Mutating a nanobody against an F5/8 type C domain

The target is an F5/8 type C domain-containing protein from Mamiellaceae.

Target sequence: MTDMASPGAGASVVMATCSDERHPPHNALDEDERSFWVTTGLFPQEIVVKLGKTSQVTKVRTLTANVRKFSLEYCDDDEPIGFKPAFEVELGDKGPARLQTEVHQVNCRAKFLKFVIGSGWGDFASVHRISVF

Starting nanobody, numbered sequentially along the chain: QVQLVESGGGLVQAGGSLRLSCAASGIDYSTYYVGWYRQAPGKERELVAGIFLSIGATYYADSVKGRFTISRDNAKNTVYLQMNSLKPEDTAVYYCAANDMTEDDIDYWGQGTQVTVSS

The predicted pose of the binder on its target:
Amino acid sequence: MTDMASPGAGASVVMATCSDERHPPHNALDEDERSFWVTTGLFPQEIVVKLGKTSQVTKVRTLTANVRKFSLEYCDDDEPIGFKPAFEVELGDKGPARLQTEVHQVNCRAKFLKFVIGSGWGDFASVHRISVF
Amino acid sequence: QVQLVESGGGLVQAGGSLRLSCAASGIDYSTYYVGWYRQAPGKERELVAGIFLSIGATYYADSVKGRFTISRDNAKNTVYLQMNSLKPEDTAVYYCAANDMTEDDIDYWGQGTQVTVSS
């Protein structure tokens, strides 16, 4: 299966609620798991990914650290407006700064995906990779 | 390579304060997380406080919130744990540990420093 969130598939970050120059939001998509986006400021924090084309999304895989409340919203419009919920979960506590892979089954038609970090197990969370199938 | 050396442990009366230091060398500040762990006799090692060196974001276990403060001095390659309002249940060997947040299985540990809180 092809990762629709890869830059090679035409995906990009179109909005994030926080950005640190050392760990910018586009690091979540760059296929280099040694780079990452880190949250700054208070939760919640959000990142919006535009897919290369409107697609049927069946699976989302994330590699993160310190994420507790996590949700996904989607939009199949030409503009990132009117997001609908796909899922909301609480991730387990693997310990501070420990990498955690999660796979989420979904069934939505989307051009835009909004990933919401509602809370963390500590003062920050990080997103090392987002993959969309 | 990565080396961690703790200091500042000792004997203190309940209600007192201690400051632990962890001299950390060989680490990449952009990706490394440093934590203070403790292990009391007969108990498992537990994370007490931690700091992501890049941005200074911190974590505290519930048992120490408001009493302990973790901080860093990147110019001196040192991480500190200020322990105030100490209780006998804080008695433990305290370890400095570091991990690269981009890797799962590699932790570096100091030798530990004993903290004993008498009533």

All structures and binding effects here are model predictions, not experimental findings.

Trial 1. Q: Binder Thr58 grazes target Asp123, Thr102 rests on target Arg34 and Phe36, and Asp104 on target Leu99. Is p.Thr58Ile/p.Thr102Ala/p.Asp104Asn a poorer binder than the starting design? A: No, it is predicted to be about equivalent. Ile58 gains a backbone hydrogen bond to Asp123, Ala102 keeps only Arg34, and Asn104 still meets Leu99. Gain and loss may cancel. The start remains the working design.

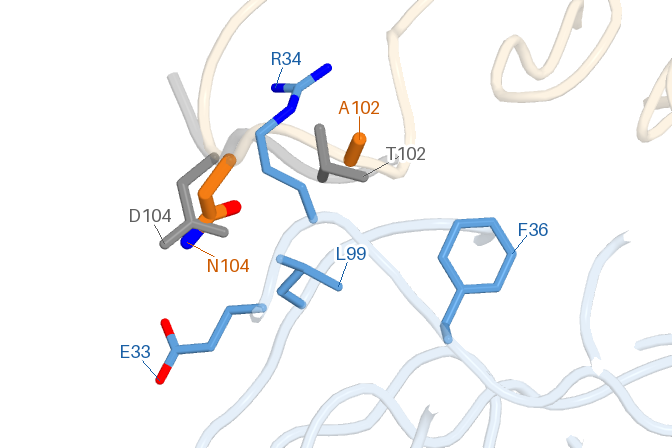
Close-up of p.Thr102Ala/p.Asp104Asn near target Arg34, Phe36 and Leu99, with old side chains gray, new ones orange and target residues blue. The close-ups each come from a single predicted structure, whose polar contacts are dashed; some don't hold up in repeat predictions, and the text doesn't count them.

Trial 2. Q: Binder Phe52, in CDR2, nestles against target His23, Phe36, Val38 and Phe124, while Asp107, in CDR3, forms a salt bridge with target Arg98. Does p.Phe52Val/p.Asp107Asn improve or worsen binding? A: It worsens predicted binding sharply, leaving no reliable complex. Valine covers less surface and asparagine lacks the charge, so either could be responsible.

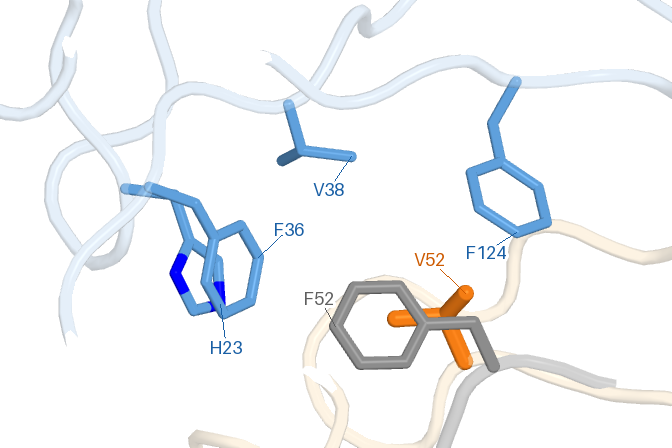
p.Phe52Val beside target His23, Phe36, Val38 and Phe124.

Trial 3. Q: Binder Thr31, Tyr59 and Asp100 brush target Phe36, Trp121 and Arg34 respectively, and Ser54 hydrogen-bonds to target Arg22 and His23. Would p.Thr31Glu/p.Ser54Asn/p.Tyr59Arg/p.Asp100Phe bind better or worse? A: Far worse, by prediction. Arg59 makes new contacts, including a salt bridge to target Asp93, and Asn54 keeps the His23 bond. But Phe100 finds no steady partner, and CDR3 loses its hold on target Ala97, Arg98 and Leu99, which probably outweighs the gains.

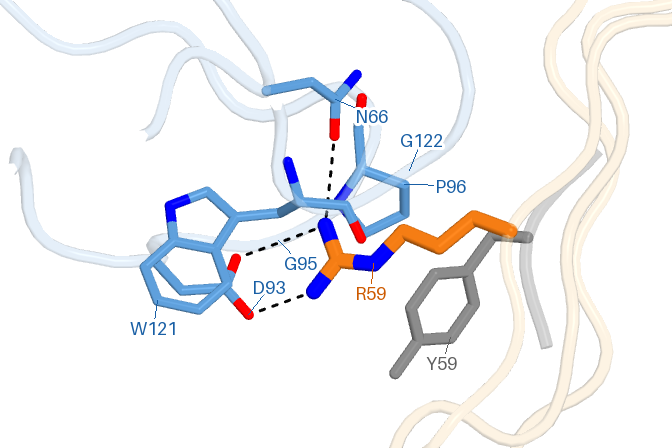
p.Tyr59Arg among target Asn66, Asp93, Pro96 and Trp121.

Trial 4. Q: Binder Phe52 sits on the target's patch around Phe36, and Asp104 on target Leu99. If I introduce p.Phe52Arg/p.Asp104Ser, does binding go down? A: No, predicted binding goes up, and this becomes the working design. The pose shifts: Arg52 lies against Phe36 and hydrogen-bonds to target Ser126 and His128, while Ser104 only skims target Arg98. Binder Met101 leaves target Phe124 and pairs backbones with Leu99. Arginine's long stem and polar tip plausibly suit this mixed surface, though neither mutation is tested alone.

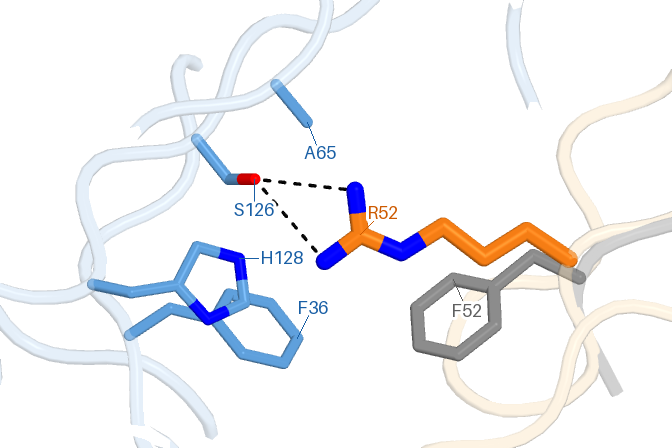
p.Phe52Arg near target Phe36, Ser126 and His128, with the old binder laid onto the new pose.

Trial 5. Q: Binder Asn99 hydrogen-bonds to the backbone of target Ala97 and leans on target Arg98, which Ser104 just reaches. Does p.Asn99Asp/p.Ser104Leu raise, lower or preserve binding? A: It lowers predicted binding greatly, with no dependable pose. Aspartate cannot donate a hydrogen bond as asparagine can, and leucine adds bulk, but the cause is unresolved.

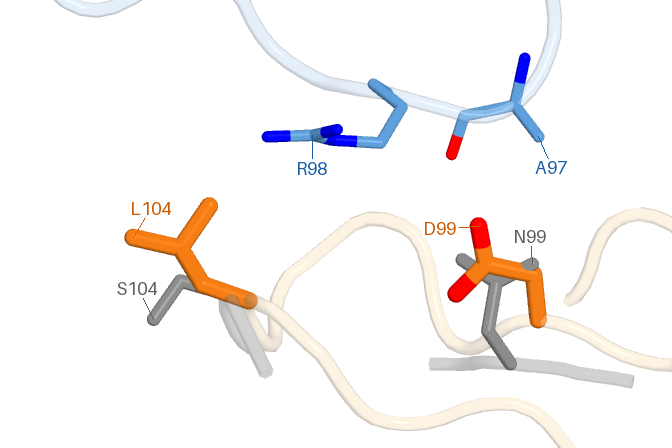
p.Asn99Asp/p.Ser104Leu beside target Ala97 and Arg98.

Trial 6. Q: Binder Arg52 engages target Phe36, Ser126 and His128, and Thr102 touches target Arg34 and Leu99. How does p.Arg52Asn/p.Thr102Ile affect the favourability of binding? A: It goes down steeply in the model, which cannot place the binder convincingly. Asparagine is probably too short to replace arginine's bonds, although Ile102 may contribute.

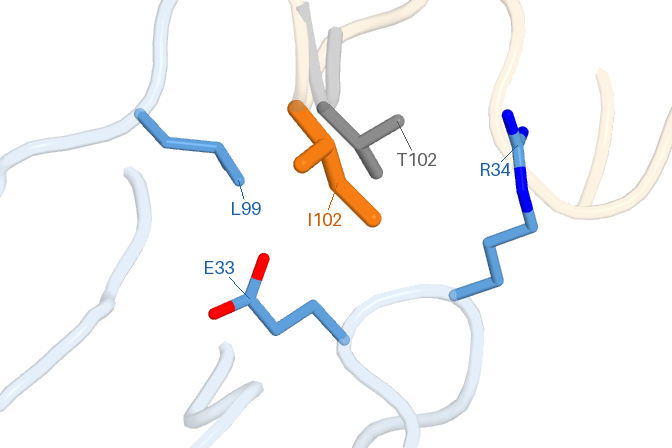
p.Thr102Ile near target Glu33, Arg34 and Leu99.

Trial 7. Q: Binder Asp28 forms a salt bridge with target Arg34, Met101 lies along target Ala97 and Leu99, and Glu103 grazes target Arg98. Is p.Asp28Gln/p.Met101Phe/p.Glu103Asp a poorer binder than the working design? A: Yes, a much poorer one by prediction, with no trustworthy pose. One possibility is that a rigid ring fits badly where flexible methionine follows the target loop.

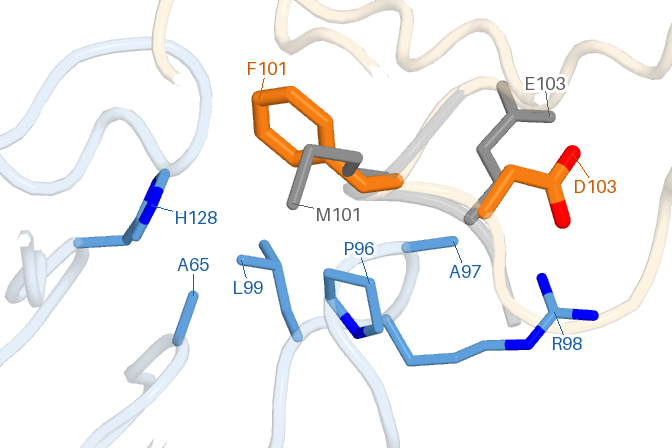
p.Met101Phe/p.Glu103Asp near target Ala97, Arg98 and Leu99.

Trial 8. Q: Binder Asp28 and Asp107 pair with target Arg34 and Arg98 respectively, Tyr33 covers target Pro96 and Ala97, and Asn99 bonds to Ala97's backbone. Does p.Asp28Thr/p.Tyr33Phe/p.Asn99Phe/p.Asp107Glu improve or worsen binding? A: Neither; it looks neutral in the model, so the working design stays. Phe33 keeps tyrosine's contacts, and Phe99 lies against Ala97 and Arg98. That packing may offset losing both salt bridges and the backbone bonds made by binder residues 99 and 101.

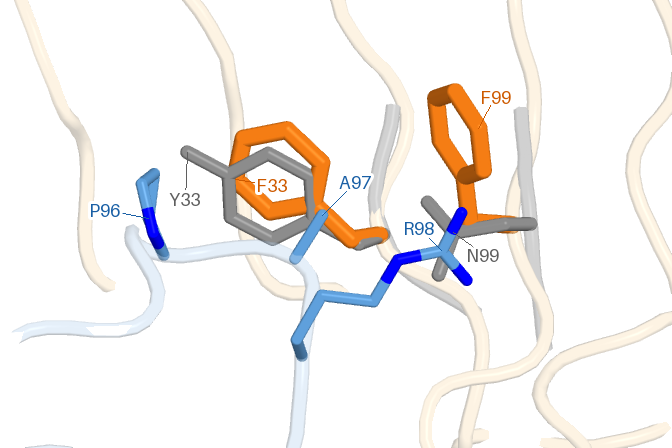
p.Tyr33Phe/p.Asn99Phe against target Pro96, Ala97 and Arg98.

Trial 9. Q: Binder Arg52 and Ser54 both touch target Phe36, with Arg52 also bonding to target Ser126 and His128. Is p.Arg52Met/p.Ser54Pro likely to bind better or worse? A: Much worse, the model predicts, and no credible complex emerges. Methionine has no comparable polar tip, and proline may distort CDR2.

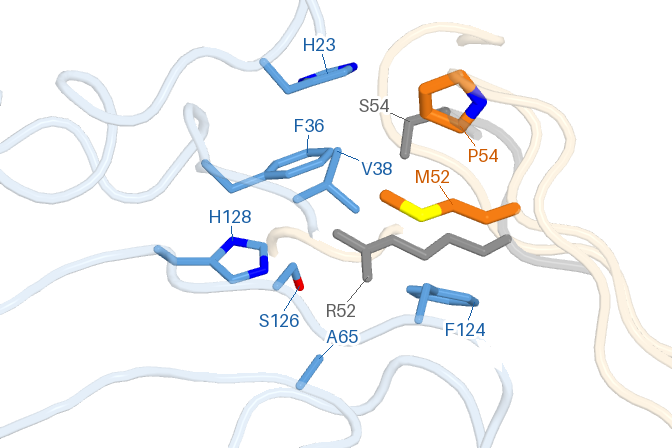
p.Arg52Met/p.Ser54Pro near target Phe36, Ser126 and His128.

Trial 10. Q: Binder Tyr33 rests on target Pro96 and Ala97, Tyr59 on Pro96, and Ser54 on target Phe36, while Glu103 skims target Arg98. If I introduce p.Tyr33Phe/p.Ser54Ala/p.Tyr59Trp/p.Glu103Pro, does binding go down? A: No, computed binding goes up, giving a new working design. Phe33, Ala54 and Trp59 keep the same partners, and Pro103 meets target Glu33 and Leu63. Binder Asp105 gains a salt bridge to Arg98, while Asn99 and Met101 lose their hydrogen bonds. Proline may reshape CDR3 helpfully, but the credit could belong to any of the four.

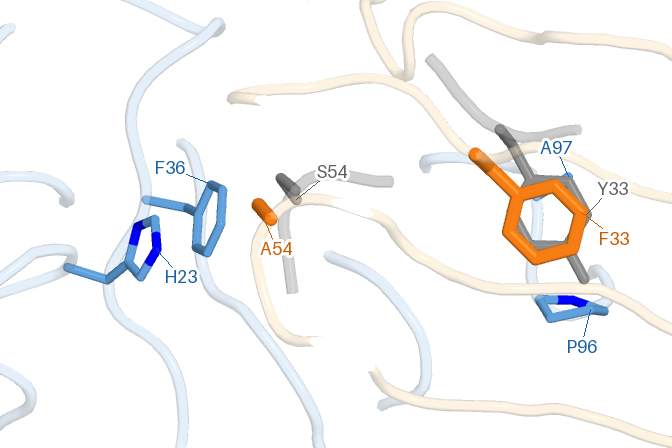
p.Tyr33Phe/p.Ser54Ala beside target Phe36, Pro96 and Ala97.

Trial 11. Q: Binder Ile55 tucks against target Phe36, Val38 and Phe124, Pro103 against target Glu33 and Leu63, and Asp107 pairs with target Arg98. Does p.Ile55Glu/p.Pro103Val/p.Asp107His raise, lower or preserve binding? A: It lowers predicted binding severely, and the pose becomes uncertain. Putting charge on a hydrophobic patch and removing Arg98's acidic partner are both plausible costs.

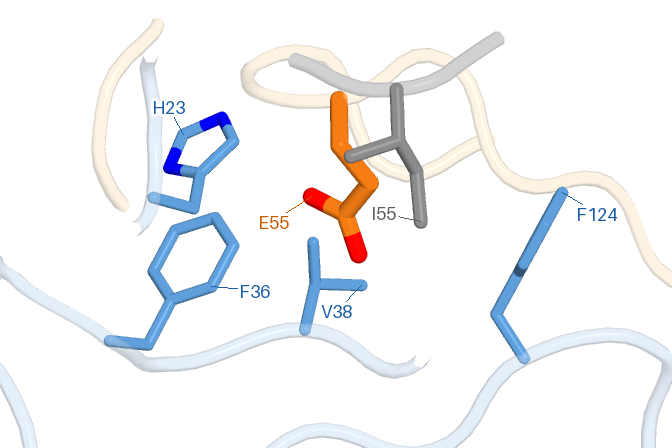
p.Ile55Glu facing target Phe36, Val38 and Phe124.

Trial 12. Q: Binder Phe33 covers target Pro96 and Ala97, Ile55 fills the patch around target Phe36, Asp100 brushes target Arg34, and Asp107 pairs with target Arg98. How does p.Phe33Met/p.Ile55Val/p.Asp100Tyr/p.Asp107Thr affect the favourability of binding? A: It is predicted to fall a long way. Met33 and Tyr100 change little in contacts, but Val55 touches target His23 and Phe36 rather than Val38 and Phe124, and Thr107 has no steady partner. Thinner hydrophobic cover and the missing salt bridge probably both matter.

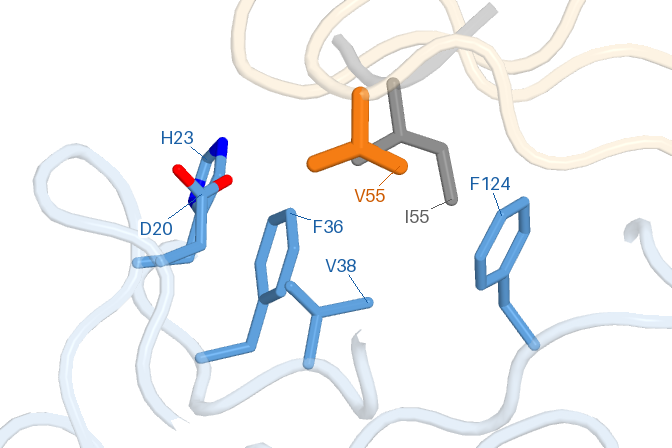
p.Ile55Val near target His23, Phe36, Val38 and Phe124.

Trial 13. Q: Binder Pro103 touches target Glu33 and Leu63, and Asp107 pairs with target Arg98. Is p.Pro103Gly/p.Asp107Trp a poorer binder? A: Yes, far poorer in the model. Gly103 loses steady contact, and Trp107 lies on target Ala97 instead. Binder Asp100 gains a salt bridge to target Arg34, but a floppier loop and a weaker grip on Arg98 may cost more.

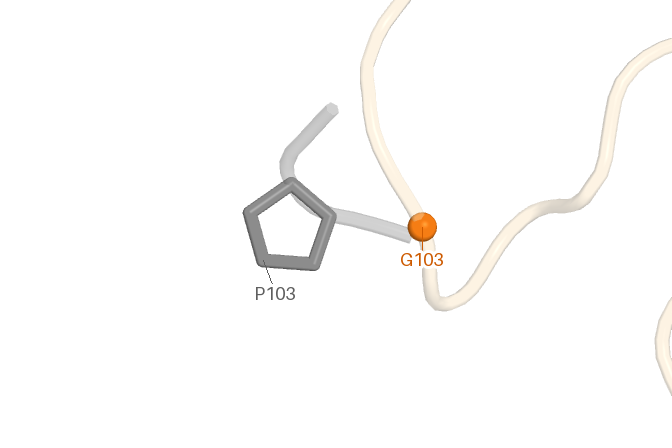
p.Pro103Gly, with the old binder laid onto the new pose and no target residue near enough to draw.

Trial 14. Q: Binder Asp28 now has no steady contact, Ser30 grazes target Phe36, and Arg52 bonds to target Ser126 and His128. Does p.Asp28Asn/p.Ser30Thr/p.Arg52Lys improve or worsen binding? A: It worsens predicted binding greatly, with no reliable placement. Lysine keeps the charge but lacks arginine's broad hydrogen-bonding group, so geometry may matter. The CDR1 mutations cannot be ruled out.

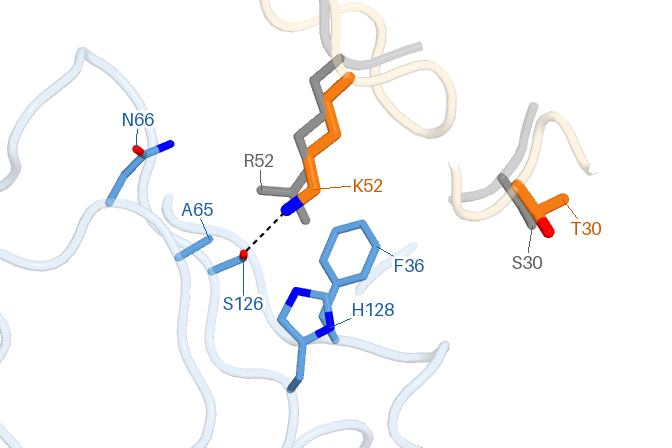
p.Arg52Lys/p.Ser30Thr near target Phe36, Ser126 and His128.

Trial 15. Q: Binder Asp28 has no steady partner, Asn99 only brushes target Ala97 and Arg98, and Asp107 pairs with Arg98. Would p.Asp28Thr/p.Asn99Phe/p.Asp107Glu bind better or worse? A: Better, by prediction, and it is carried forward. Phe99 presses against Ala97 and Arg98, Glu107 keeps the salt bridge, and binder Tyr29 meets target Arg34, though Thr28 stays disengaged. These mutations were part of the neutral trial 8. They may help now because Asp28 and Asn99 no longer have bonds to lose.

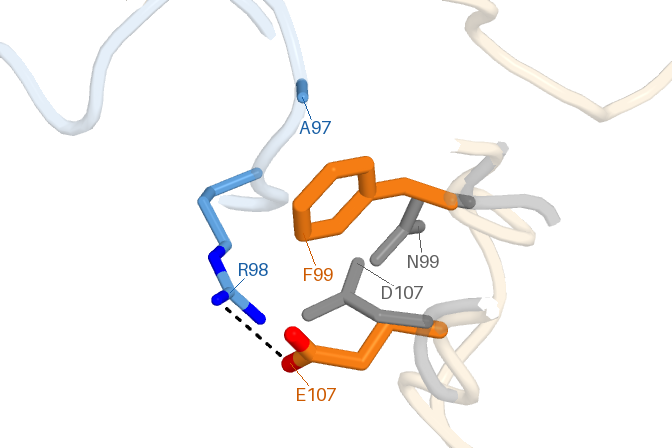
p.Asn99Phe/p.Asp107Glu beside target Ala97 and Arg98.

The best design combines trials 4, 10 and 15. It has a confidently modelled interface and is predicted to bind far better than the start.

Final sequence: QVQLVESGGGLVQAGGSLRLSCAASGITYSTYFVGWYRQAPGKERELVAGIRLAIGATWYADSVKGRFTISRDNAKNTVYLQMNSLKPEDTAVYYCAAFDMTPSDIEYWGQGTQVTVSS

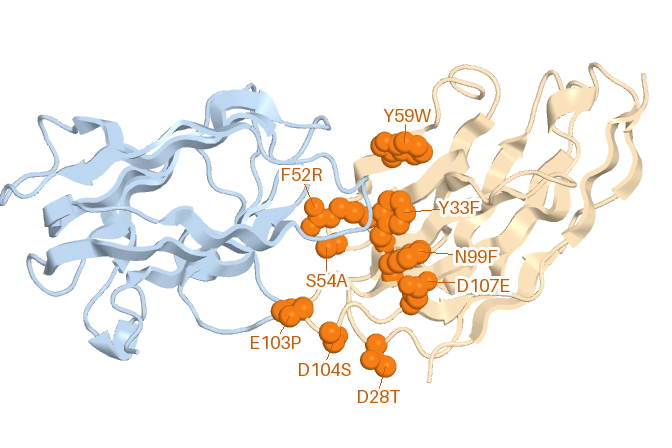
The final complex, target pale blue and binder pale orange, with side chains that differ from the start as orange spheres.

What does this target want? The predictions favor aromatic side chains at binder positions 33, 59 and 99 around the target's Pro96 to Arg98 loop, with methionine at 101 along Ala97 and Leu99. They favor Ile55, flanked by small Ala54 and Ala57, over the target's hydrophobic Phe36, Val38 and Phe124. Arginine at 52 supplies the reach to target Ser126, and proline at 103 fits against target Glu33 and Leu63. Acidic residues at 105 and 107 pair with target Arg98, and one at 100 with target Arg34.

The predictions disfavor removing the acid at 100 or 107, shrinking or charging 55, replacing Pro103, and swapping Arg52 for asparagine, methionine or lysine. Each of these came with other mutations, so the warnings are inferences.